# Reshaping a nanobody against a bacterial ABC transporter ATP-binding protein

The nanobody covered a surface of the target, a bacterial ABC transporter ATP-binding protein, made of strands rich in acidic residues, neighbouring helices and the N-terminal loop. All structures and outcomes were computed rather than measured, with each effect on binding inferred from a modelled complex.

Target sequence: MKIGETPVEPAVVVDDLVVTRGKGKARKEILHGISCELPTGSITGLLGSSGCGKTTLIRTVVGAQRITSGSVRVLGEPAGTPRLRRLVSYTSQNLSIYPDISVADNVTYFARLAGAGSSSVAEAIETVGLDEQRNQLVSTLSGGQASRTSLACALVGKPQLLVLDEPTVGLDPLTRESLWTTFRNLANRGVTLLVSSHVMDEARHCDSVLLMRDGEFLAHEPIAHLQERTRTTNAEDAFLALVKQQDHEEANR

Starting nanobody: QVQLQQSGGGLVQAGGSLRLSCAASGRIRRNAEMGWFRQAPGKEREFVGGIYWRFGDATYADSVRGRFTISRDDAKATVYLQMNSLKPEDTAVYYCATTRIDSSFRLSPYSLIWGQGTQVTVSS

Numbering is sequential along each chain, not an antibody scheme. Each step modified the best design so far, called the parent.

## Step 1: L to E at position 107

Changing L to E at position 107, in CDR3, was predicted to be deleterious. The leucine had rested against target S208, H220, E221 and P222, whereas the variant could not be placed reliably. A carboxylate probably suited this partly nonpolar site poorly, especially beside E221. The parent was kept.

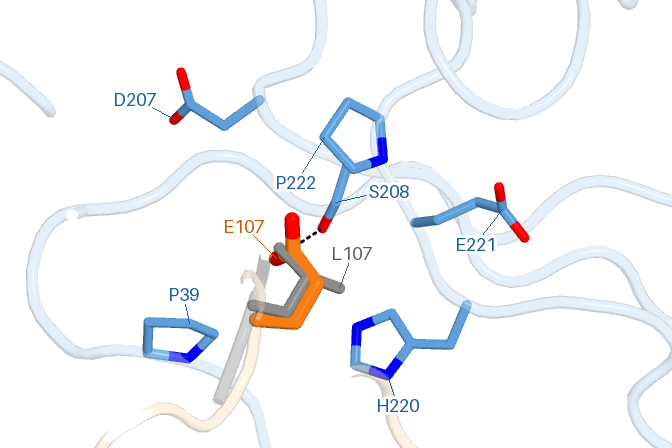
L to E at position 107, with the old side chain gray, the new one orange and target residues, including S208, H220 and E221, blue. These views use one predicted model apiece and draw its polar contacts as dashes; the text counts only contacts that most of the models share.

## Step 2: E to Y at position 33

With E to Y at position 33, in CDR1, predicted binding was much weaker, and the substitution was dropped. The glutamate had only grazed target H225, and the variant had no dependable binding geometry. So marginal a contact did not explain so large a loss.

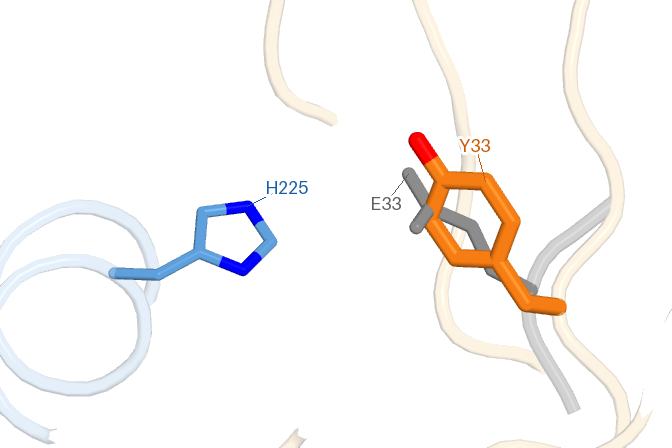
E to Y at position 33, overlaid on the parent's pose, with target H225.

## Step 3: Y to R at position 110

The variant with Y to R at position 110, in CDR3, was predicted to bind worse. The tyrosine had lain against target P7, while arginine left the pose uncertain. Aromatic rings pair well with proline, which a flexible, charged chain may have failed to mimic. Tyrosine stayed.

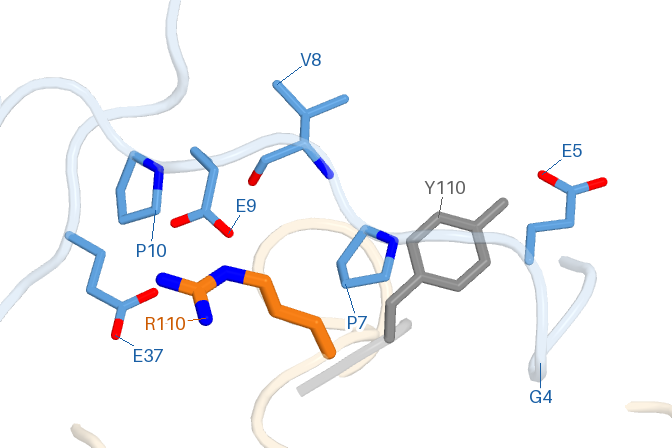
Y to R at position 110, with target P7, V8, E9 and P10.

## Step 4: D to E at position 57

Predicted binding was reduced by D to E at position 57, in CDR2. The aspartate had formed a salt bridge with target R229, but no reliable complex emerged with glutamate. Since the charge was conserved, side-chain length probably mattered here. The parent stood.

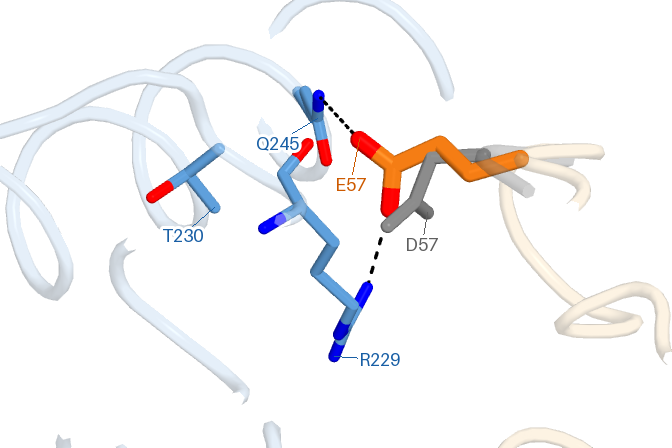
D to E at position 57, with target R229, T230 and Q245.

## Step 5: L to V at position 107

Substituting L to V at position 107 was predicted to be beneficial, and this variant became the parent. Valine kept target H220 and E221 while trading S208 and P222 for P39, and binder T59 gained contact with target H225. Together with step 1, this suggested that the site preferred a compact, nonpolar side chain.

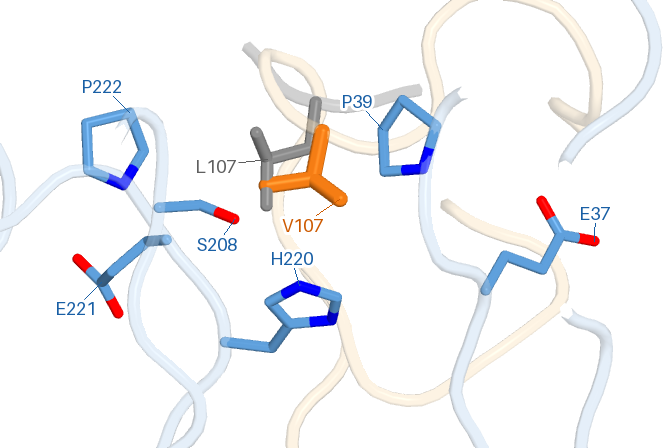
L to V at position 107, with target P39, H220 and E221.

## Step 6: F to Y at position 55

After F to Y at position 55, in CDR2, predicted binding was weaker, so phenylalanine was retained. It had touched L242, Q245 and Q246 on a target helix, whereas tyrosine reached only Q245. Binder R54 also lost its packing against target E249. The added hydroxyl may have kept the ring from settling along the helix.

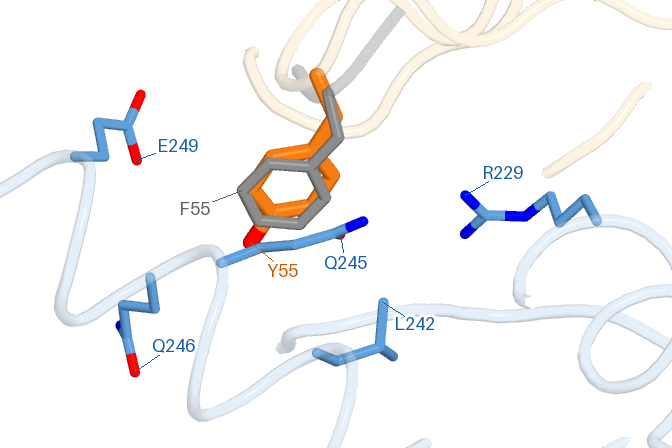
F to Y at position 55, with target L242, Q245 and Q246.

## Step 7: I to Y at position 101

Predicted binding was greatly improved by I to Y at position 101, in CDR3, which was carried forward. Isoleucine had contacted target C36 and E37, and tyrosine extended this to V13, D15 and S35. The broad ring probably covered these strands more fully. Nearby, binder D102 met target S35, and binder S103 gained a hydrogen bond to the backbone of target E37, although binder Y110 left target P7.

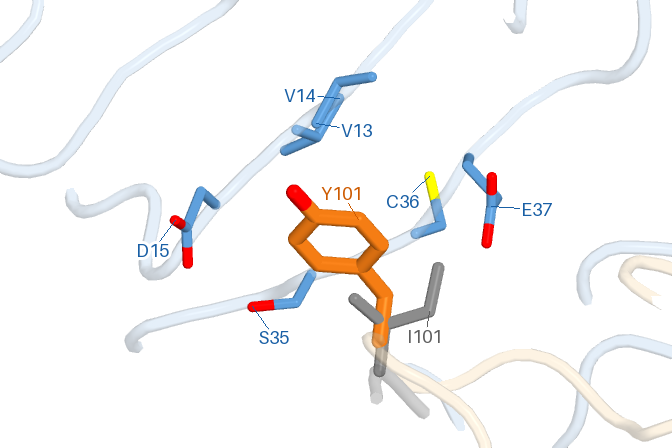
I to Y at position 101, with target V13, D15, S35, C36 and E37.

## Step 8: S to P at position 104

Changing S to P at position 104, in CDR3, was predicted to be strongly deleterious. Serine had hydrogen-bonded to the backbone of target H220, partly through its own backbone. Proline touched H220 and E221 without those bonds, and the salt bridge from binder R65 to target E228 disappeared. Proline's rigidity and lack of an amide hydrogen plausibly broke the backbone pairing. Serine stayed.

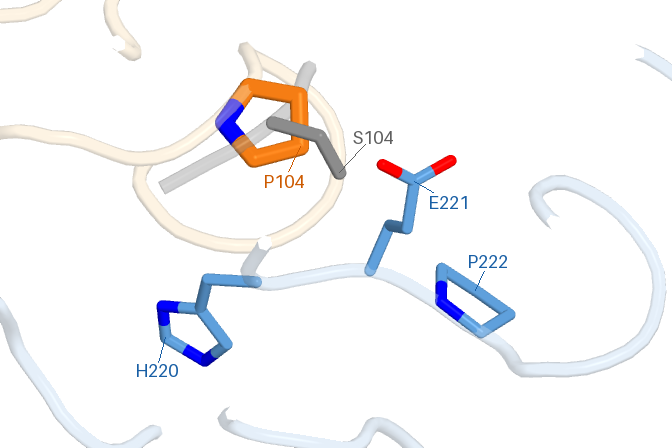
S to P at position 104, with target H220, E221 and P222.

## Step 9: S to G at position 103

Predicted binding was essentially unchanged by S to G at position 103, in CDR3, and the parent was kept. Serine had hydrogen-bonded to target H220 and the E37 backbone, while glycine merely brushed H220. Those bonds apparently added little, perhaps because polar groups must give up water to form them.

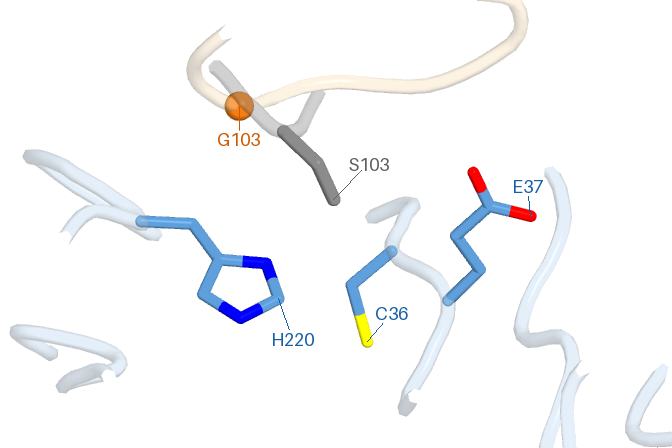
S to G at position 103, with target C36, E37 and H220.

## Step 10: Y to E at position 52

The substitution Y to E at position 52, in CDR2, was predicted to be neutral and was not adopted. Tyrosine had hydrogen-bonded to target E221 and H225 and leaned on R229. Glutamate kept only the R229 contact, suggesting that the ring and its hydrogen bonds were dispensable.

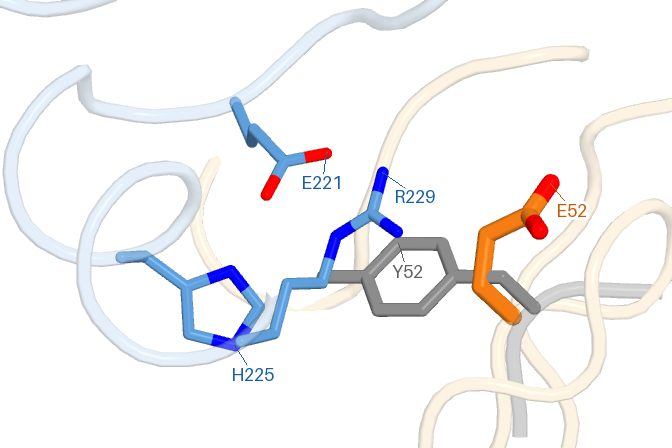
Y to E at position 52, with target E221, H225 and R229.

## Step 11: R to L at position 29

With R to L at position 29, in CDR1, the nanobody was predicted to bind worse, so the parent remained. Arginine had made salt bridges with target D15 and D16 and a hydrogen bond to S35. Leucine found no consistent partner, probably because it offered this polar patch little. CDR2 contacts also shifted, and binder R54 lost its salt bridge with target E216.

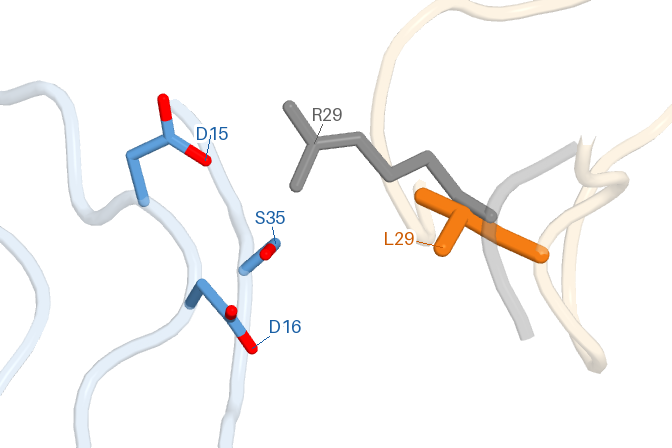
R to L at position 29, with target D15, D16 and S35.

## Step 12: Positions 29, 52, 103 and 109

This step combined R to S at position 29, Y to H at position 52, S to G at position 103 and P to R at position 109. Predicted binding was stronger, and the combination became the parent.

Binder S29 lacked the arginine's salt bridges, H52 retained only target R229, and G103 lost the serine's hydrogen bonds. In CDR3, however, R109 settled against target M1 and I3, which proline had scarcely reached. Framework residues R45 and F47 also gained backbone hydrogen bonds with target I3 and M1, respectively. A closer hold on the N-terminus may have outweighed the losses, but no single substitution could be credited.

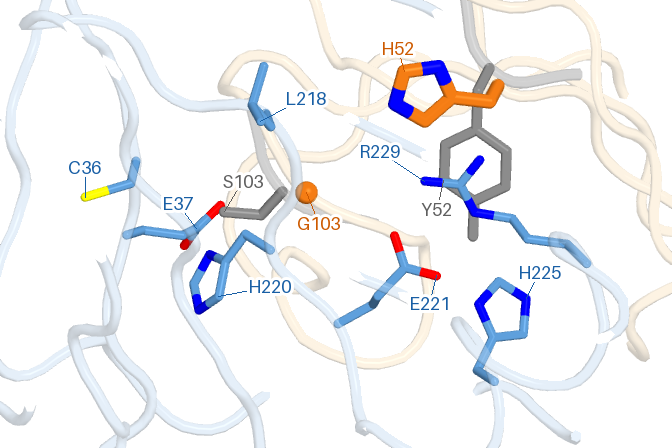
Y to H at position 52 and S to G at position 103, with target E37, H220, H225 and R229.

## Step 13: Positions 52, 101, 107 and 109

Together, H to Y at position 52, Y to I at position 101, V to L at position 107 and R to P at position 109 greatly reduced predicted binding. Binder Y52 recovered its hydrogen bond to target H225, but I101 lost target V13 and D15, L107 lost target S208, and P109 made no lasting contact. The framework's backbone bonds to the N-terminus vanished too. These reversions agreed with steps 5, 7 and 12 without separating their effects, and none was kept.

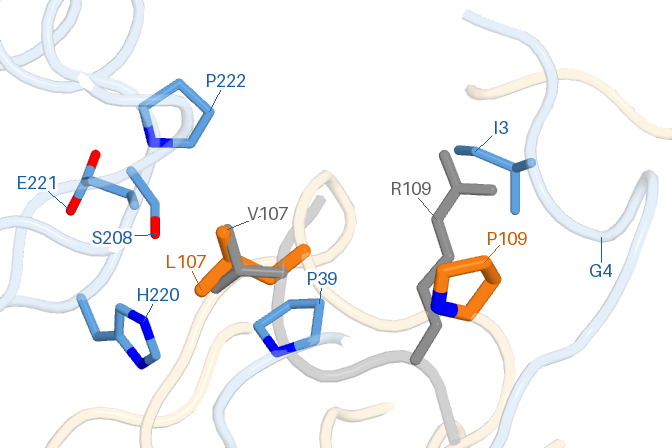
V to L at position 107 and R to P at position 109, with target I3, S208, H220 and E221.

## Step 14: Positions 54, 103, 108 and 110

A variant carrying R to N at position 54, G to V at position 103, S to E at position 108 and Y to R at position 110 was predicted to bind far worse and was discarded. In the parent, CDR2 residue R54 had bridged target E216 and E249, while CDR3 residues G103, S108 and Y110 lay by target H220, E37 and P7 through P10, respectively. The variant's placement was unreliable. Lost salt bridges, crowding or charge repulsion could all have contributed, though only the substitution at 110 had been tested alone.

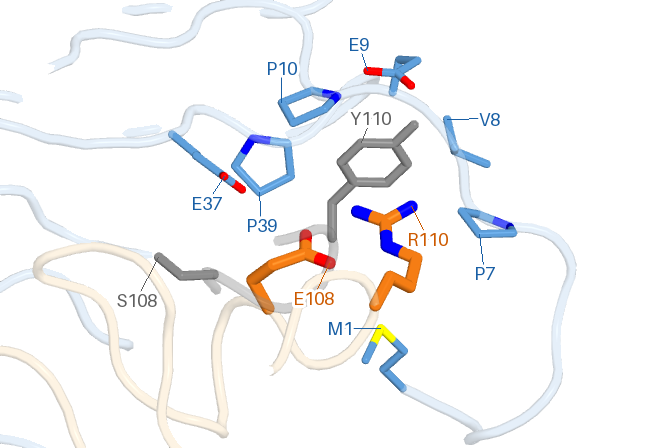
Y to R at position 110 and S to E at position 108, with target P7, P10 and E37.

## Step 15: S to H at position 108

Changing S to H at position 108 was predicted to be deleterious, and serine was retained. Both side chains touched target E37, but with histidine the framework lost its backbone bonds to target M1 and I3. The larger residue may have nudged the nanobody away from the N-terminus.

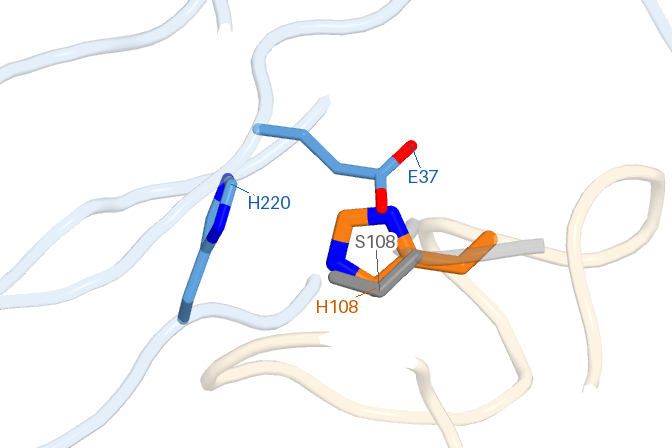
S to H at position 108, with target E37 and H220.

## Step 16: G to D at position 103

Predicted binding was far weaker with G to D at position 103, so the parent stood. Glycine had made glancing contact with target H220, and the aspartate variant gave no trustworthy pose. Since serine and glycine had both been tolerated, negative charge near target E37 or extra bulk was a plausible cause.

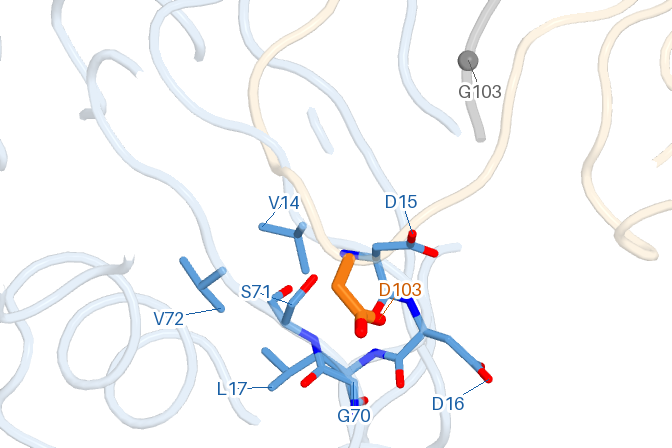
G to D at position 103, overlaid on the parent's pose, with target V14, D15 and D16.

## The resulting design

The best design came from step 12 and was predicted to bind far better than the starting nanobody. Its new residues were S29, H52, Y101, G103, V107 and R109.

Final nanobody: QVQLQQSGGGLVQAGGSLRLSCAASGRISRNAEMGWFRQAPGKEREFVGGIHWRFGDATYADSVRGRFTISRDDAKATVYLQMNSLKPEDTAVYYCATTRYDGSFRVSRYSLIWGQGTQVTVSS

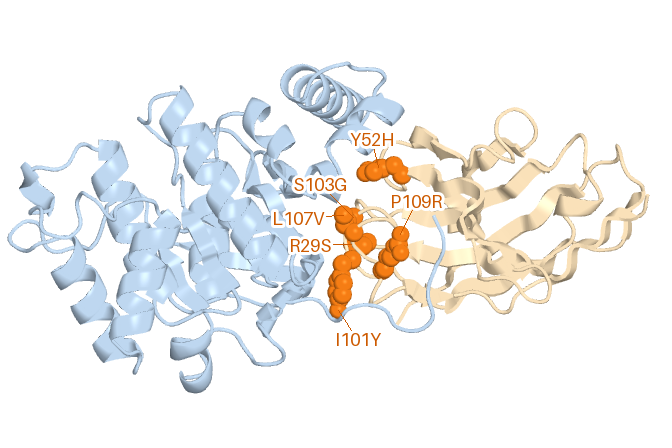
The final complex, with the target pale blue, the binder pale orange and side chains that differ from the start as orange spheres.

## What this target wants from a binder

The predictions favored a CDR3 fitted closely to the target's strands, with tyrosine at binder position 101, a compact nonpolar residue at 107, small uncharged residues at 103 and 108, and a backbone at 104 able to pair with target H220. Along the helices, they favored phenylalanine at 55 and aspartate at 57, alongside the salt bridges of binder R54, while position 52 was more permissive. The best model held the target's N-terminal loop through binder Y110, R109 and the framework, although R109 was never tested alone.

The predictions disfavored acidic residues at binder positions 103 and 107, proline at 104, leucine at 29, tyrosine at 33, histidine at 108 and arginine at 110. Even an extra hydroxyl at 55 or methylene at 57 was expected to weaken binding.